# Mutating a nanobody against a BON domain-containing protein

The target is a BON domain-containing protein from Actinomycetes.

Target sequence: VGVVARRDLLRTLLHDDDVIAAKVRALLDDYAGSRRRWTVEVTGGAVVIGGEFADAAERAVVAALAHTAAGVTDVSLRPATGVRLGWDD

Starting nanobody, numbered sequentially rather than by an antibody scheme: QVQLQESGGGLVQAGGSLRLSCAASGRTFSIEAMGWFRQAPGKEREFVATILVHDGGPYYTDSVKGRFTISRDNAKNTVYLQMNSLKPDDTAVYYCAALAEVGYDPYYYSFKLYWGQGTQVTVSS

Structure prediction before any mutation:
């Protein structure tokens, strides 16, 4: 447990956020091509992806793909409208 | 607070088949997707397959398309990976993963990925 936590922290600190962002962007481009124009921001391994998401399925796929990049600790999606679609529907 | 329990790994000859299972427990209501990753010795963990809890629609990495099938049983919070036509290159520790939405926020959808302990799949020639 302690060894896992220490190694995970070191891996996170050693990964350049710009490298993580590039990996995430490549994964998203492979998934969606030019169909979507998502922004990718990474800070300390925390990824924020902004843009339009068709539905909950696309949001889940995008989040899962981003989590596959080495160094990613957290993924958040920011809808282009500024408020989650279907909030309190 | 999602726990994942994998089973079904083992040793198999090339061309053979295995079926992996992964059962989720704990706060399973927040799970949006379940899937499989794998890590071969000396390599980075790589995505294999995922299936969405609400909408279905399986997705696969290119190297397993047509050979692996992911499926799920919603009533049991369990996902399966049927692996056919196995190749030595499929040798890896296979990890179950569950993607859960965390928190409640009007501006962001936030997700955490939970991992199982891994199960060894070894494909001999």

All structures and binding outcomes here are predictions, with no experimental measurements behind them.

## Variant 1: L99Y

Binder L99, in CDR3, rests against the target's helical A60, A63 and A64. L99Y is predicted to weaken binding relative to the starting parent. Tyrosine loses target A63, and binder F111 loses its hydrogen bond to target H67. Although binder Y59 gains contacts, the new ring probably fits poorly against the helix.

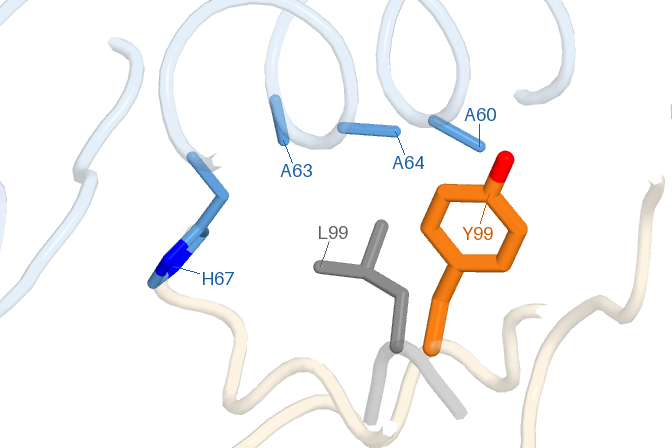
L99Y, with the old side chain gray, the new one orange, and target A60, A63, A64 and H67 blue. Here and below, any dashes link polar atoms that lie close in one sampled model; the text follows the consensus of the predictions, so the two can differ.

## Variant 2: P106E and L113T

Binder P106 shares a backbone hydrogen bond with target R84 and touches W87, while binder L113 meets target H67. The predicted verdict is worsened binding. T113 adds a hydrogen bond to H67, but E106 has no lasting contact, and binder E101 loses its salt bridge to R84. Disruption around that arginine may outweigh the new bond.

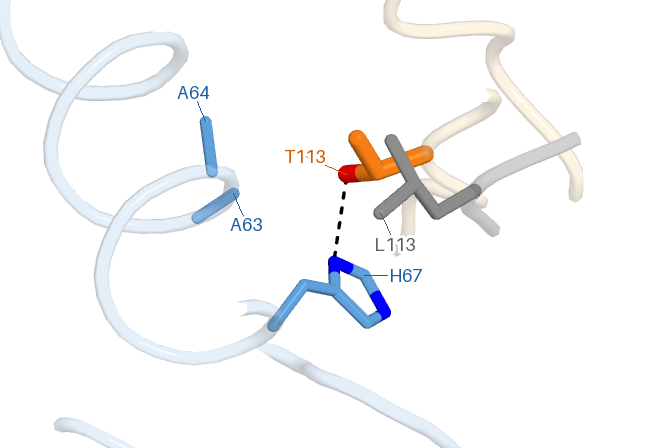
L113T beside target A63, A64 and H67.

## Variant 3: E101L and Y109E

Binder E101 pairs with target R84. Binder Y109 lies against target R59, L77, P79 and R84, and hydrogen-bonds to the backbones of L77 and L85. These mutations are expected to weaken the complex greatly. No reliable binding arrangement emerges, plausibly because a salt bridge and a broad aromatic surface disappear together.

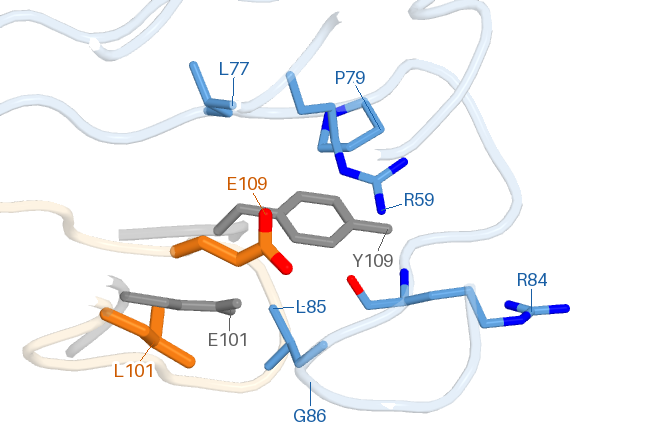
Y109E and E101L with target R59, L77, P79 and R84.

## Variant 4: E32I and Y109E

Binder E32, in CDR1, only grazes target A60, whereas Y109 spans the target's helix, strand and loop. With both mutations in place, predicted binding falls sharply. The nanobody cannot be placed confidently, and suspicion rests on Y109E, which the previous variant shares.

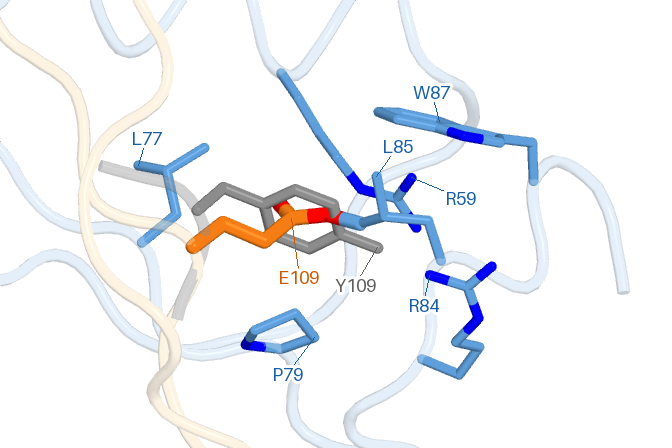
Y109E among target R59, L77, P79, R84 and W87.

## Variant 5: L99I and F111H

Binder L99 covers the target's helical alanines. Binder F111 contacts target A63 and L77, and its backbone bonds to target H67 and V75. The pair is predicted to weaken binding. I99 loses A63, and H111 loses the H67 bond. Isoleucine's earlier branching or histidine's polarity could be responsible.

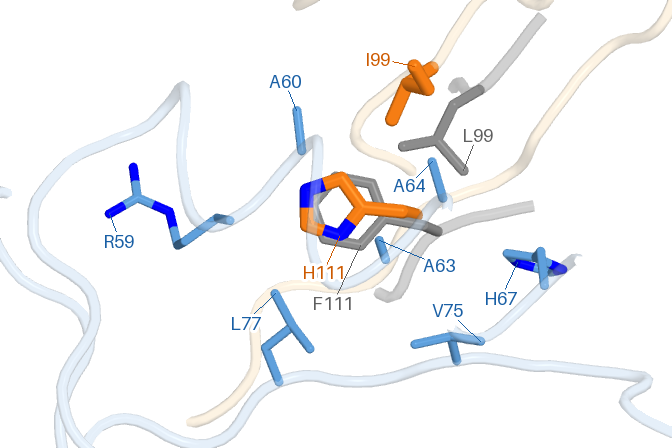
F111H and L99I with target A60, A63, A64, H67 and L77.

## Variant 6: A33L and P58T

Neither binder A33, in CDR1, nor P58, in CDR2, touches the target consistently. The computed verdict is improved binding, and this variant becomes the parent. L33 reaches target A64, while T58 makes no stable contact. Binder K112 also gains a hydrogen bond to target T73 and a salt bridge to D74. Leucine probably fills a gap beside the helix, though T58 may help indirectly.

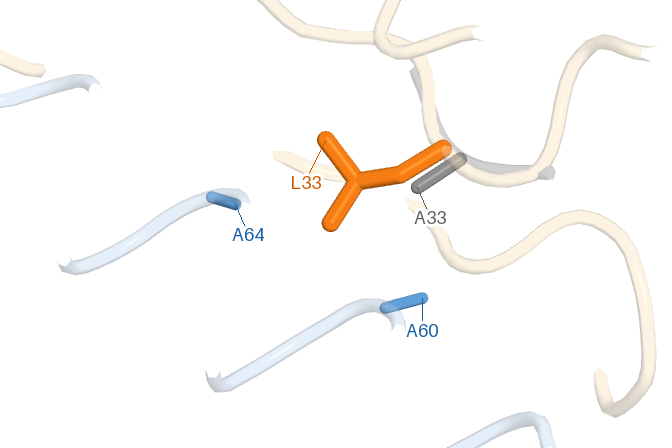
A33L beside target A60 and A64.

## Variant 7: Y109L and F111D

Binder Y109 and F111 both touch target L77 and form backbone hydrogen bonds with its strand. The mutations are expected to weaken the complex severely. No dependable model results, suggesting that removing both rings and placing a charge against nonpolar surface undermines the strand pairing.

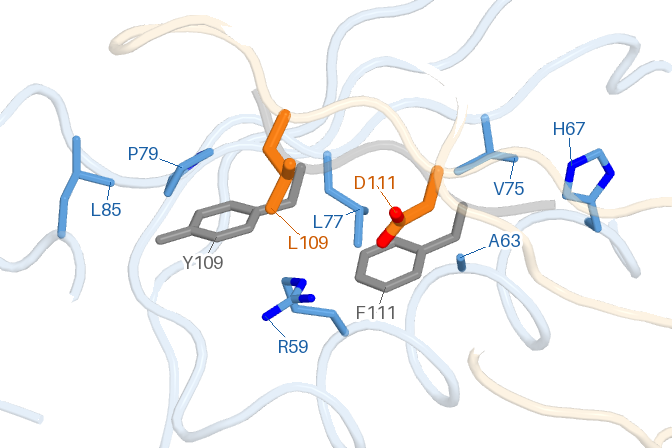
Y109L and F111D with target R59, A63, V75, L77 and P79.

## Variant 8: Y107W and F111V

Binder Y107 leans on target V83, and binder F111 bridges target A63 and L77. With these mutations, predicted binding drops steeply. The binding geometry becomes uncertain. Valine may be too short for that bridge, although the bulky tryptophan could also interfere.

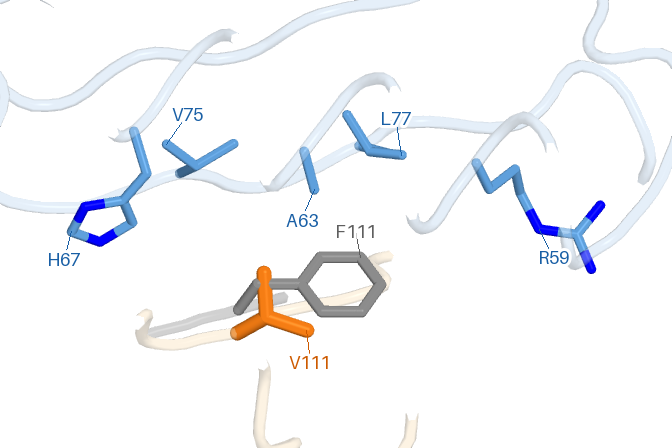
F111V near target A63, H67, V75 and L77.

## Variant 9: Y109M and K112Q

Binder Y109 sits among target R59, L77, P79 and R84, while binder K112 bonds to target T73 and D74. This pair is predicted to weaken binding greatly. M109 keeps R59 and the L77 backbone bond and reaches target W87, but loses tyrosine's other contacts. Q112 only brushes the target. Both the missing ring and the missing charge may matter.

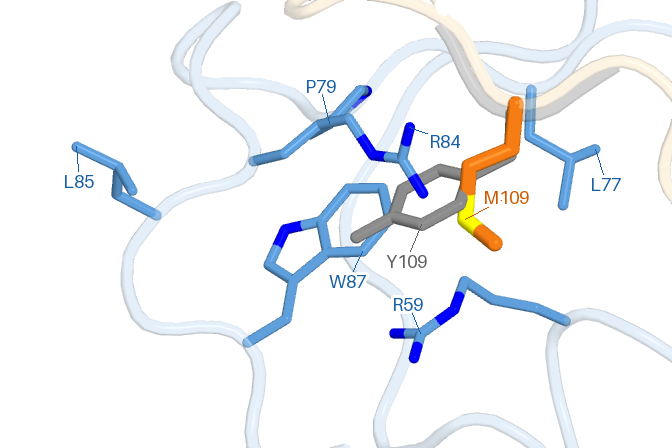
Y109M with target R59, L77, P79, R84 and W87.

## Variant 10: L33I and Y109V

Binder L33 touches target A64, and binder Y109 reaches from target R59 to the R84 loop. The predicted verdict is much worse binding. There is no trustworthy arrangement to inspect, but valine probably cannot span tyrosine's site. The effect of L33I is not separable.

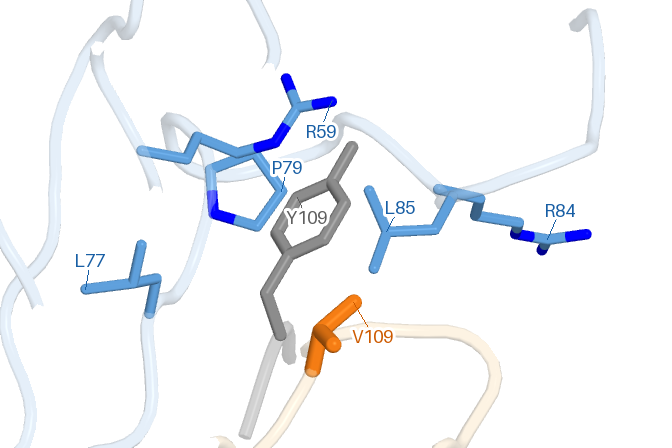
Y109V among target R59, L77, P79 and R84.

## Variant 11: L99Y

Binder L99 still covers target A60, A63 and A64, now in a parent carrying L33 and T58. L99Y is expected to weaken this complex greatly. Unlike in variant 1, no convincing placement emerges. With L33 also against A64, there may be even less room for a ring.

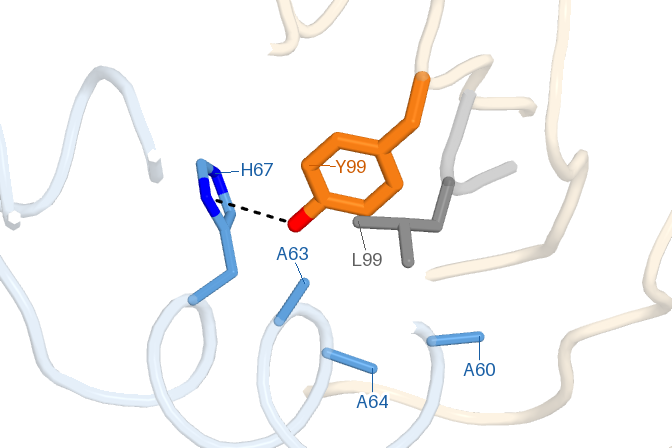
L99Y facing target A60, A63, A64 and H67.

## Variant 12: Y109E

Binder Y109, whose contacts include target R59 and R84, now changes alone. With Y109E in place, predicted binding falls sharply. The complex cannot be modelled reliably, so this mutation alone could account for variants 3 and 4. Despite the neighboring arginines, the site seems to need aromatic surface more than negative charge.

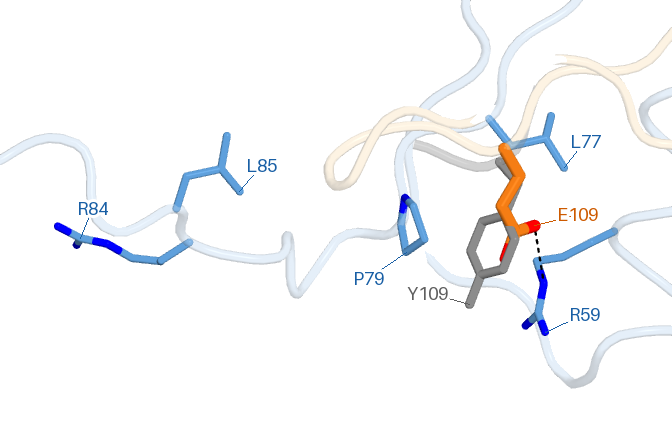
Y109E with target R59, L77, P79, R84 and L85.

## Variant 13: L33A and H54K

Binder L33 meets target A64, while binder H54 has no regular partner. The mutations are predicted to weaken binding substantially. A33 only skims target A60, K54 remains unengaged, and contacts gained elsewhere do not compensate. This supports a space-filling role for leucine without excluding harm from lysine.

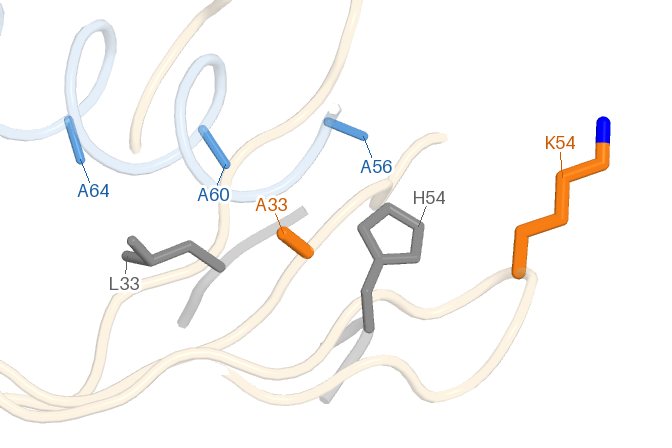
L33A and H54K with target A56, A60 and A64.

## Variant 14: L99F and Y107R

Binder L99 lies over the target's alanine patch, and binder Y107 against target V83. The computed verdict is much worse binding. F99 retains only target A64, R107 loses V83, and binder D105 and F111 lose their backbone hydrogen bonds to the target. A ring at 99 again looks disruptive, though arginine may contribute.

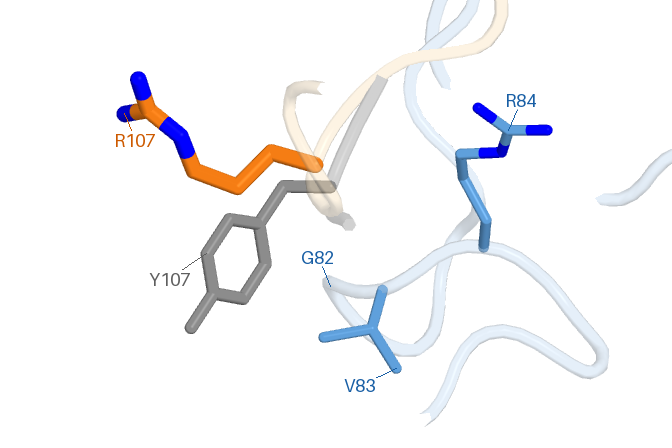
Y107R beside target G82, V83 and R84.

## Variant 15: F111Y

Binder F111 nestles against target A63 and L77. F111Y is expected to strengthen the complex, and it joins the parent. Tyrosine preserves those contacts and the backbone bonds while also reaching target R59, although binder Y109 loses its packing against L77. The hydroxyl probably extends a ring that already fits toward a polar neighbor.

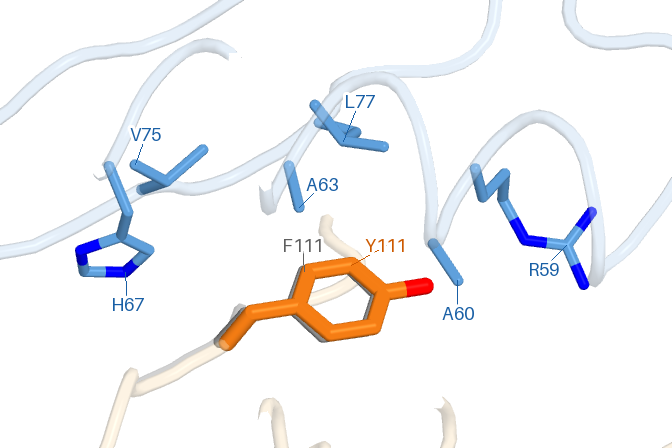
F111Y with target R59, A63, H67, V75 and L77.

## Variant 16: L33F and L113N

In this parent, binder L33 touches target A60 and A64, and binder L113 touches target H67. With both mutated, predicted binding falls a long way. F33 loses A64 as N113 gains it, and binder F37 shifts from target T68 to A64 and L65. The larger ring or the polar asparagine may displace the nanobody along the helix.

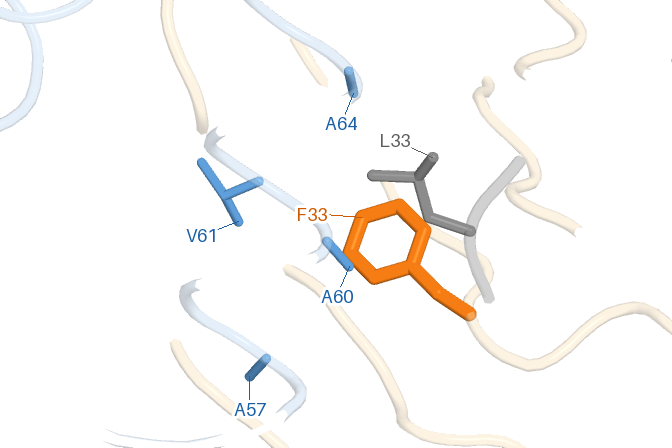
L33F against target A57, A60, V61 and A64.

## Variant 17: Y104D and L113M

Binder Y104 contacts target W87, and binder L113 contacts target H67. Together the mutations are predicted to strengthen binding, and both enter the parent. D104 has no persistent contact, while M113 spans target A64 and H67. In the binder's framework, R45 now bonds to the backbones of target H67 and T68, and F47 meets target L65, though Y111 in CDR3 loses its H67 bond. Flexible methionine may seat the helix better, but neither mutation is tested alone.

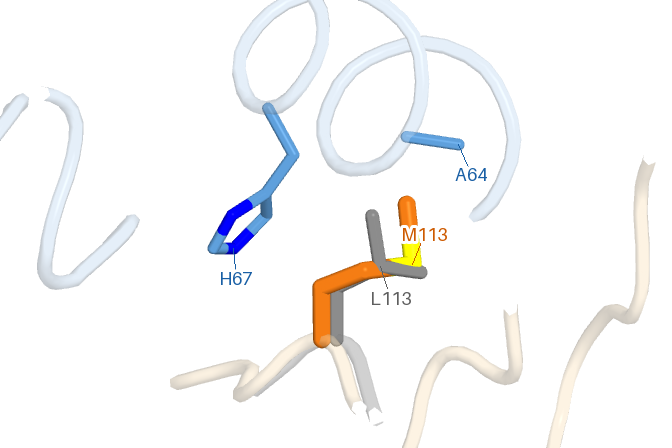
L113M beside target A64 and H67.

## Variant 18: Y107D

Binder Y107 rests on V83 in a target loop. The predicted verdict for Y107D is steady binding, and the parent is retained. Aspartate gives up V83 and makes only glancing contacts, suggesting that this ring contributes little.

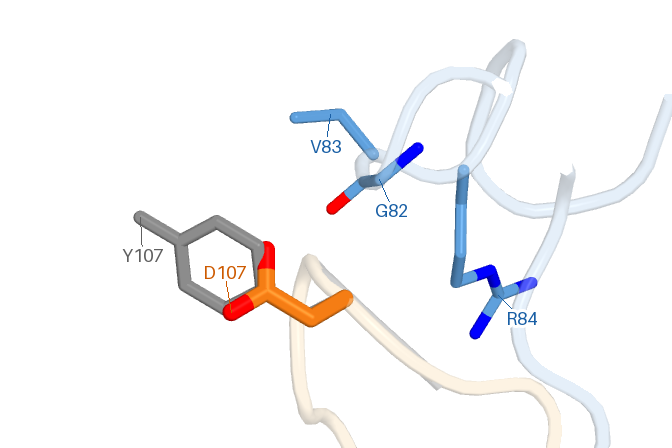
Y107D near target G82, V83 and R84.

## Variant 19: S110L

Binder S110 hydrogen-bonds to target S76. S110L is expected to leave the complex about as stable, and it is not carried forward. Leucine lies against S76, and binder Y109 regains packing with target L77, which may offset the lost bond.

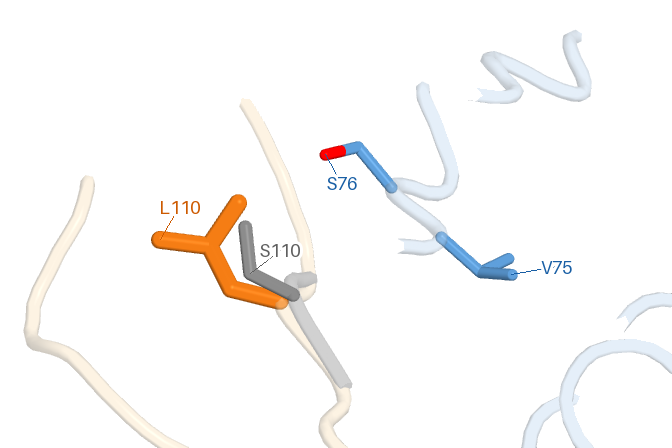
S110L beside target V75 and S76.

## What the target wants from a binder

The best design is variant 17, carrying A33L, P58T, Y104D, F111Y and L113M. It is predicted to bind far better than the starting nanobody, with a confidently modelled interface.

Final sequence: QVQLQESGGGLVQAGGSLRLSCAASGRTFSIELMGWFRQAPGKEREFVATILVHDGGTYYTDSVKGRFTISRDNAKNTVYLQMNSLKPDDTAVYYCAALAEVGDDPYYYSYKMYWGQGTQVTVSS

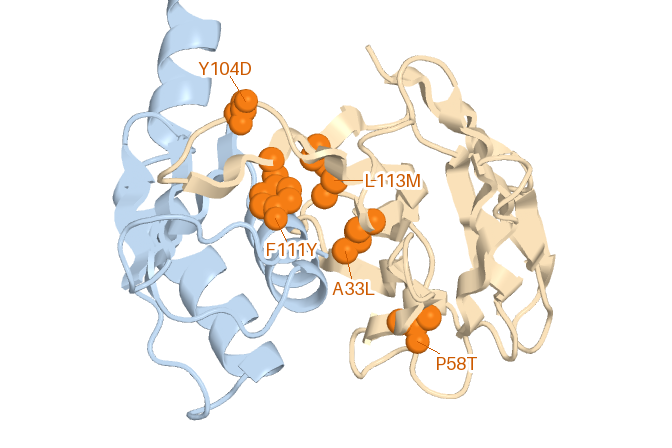
The final complex, with the target pale blue, the binder pale orange and mutated side chains as orange spheres.

The predictions favor a CDR3 that pairs with the target's V75–L77 strand and presents tyrosines at binder positions 109 and 111. Against the target's alanine-rich helix, they favor medium-sized, nonaromatic hydrophobic residues: binder L33, L99 and M113. The gains with L33 and M113 come alongside T58 and D104, respectively, so that credit is shared. The best design also holds target R84 through binder E101 and the backbone of D105 and P106.

Binder positions 107 and 110 appear more tolerant, accepting aspartate and leucine, respectively. The predictions argue against replacing Y109 or putting a ring at 99. Less certainly, because the evidence comes from paired mutations, they disfavor alanine or phenylalanine at 33, histidine, aspartate or valine at 111, and changes that break the salt bridge to target R84.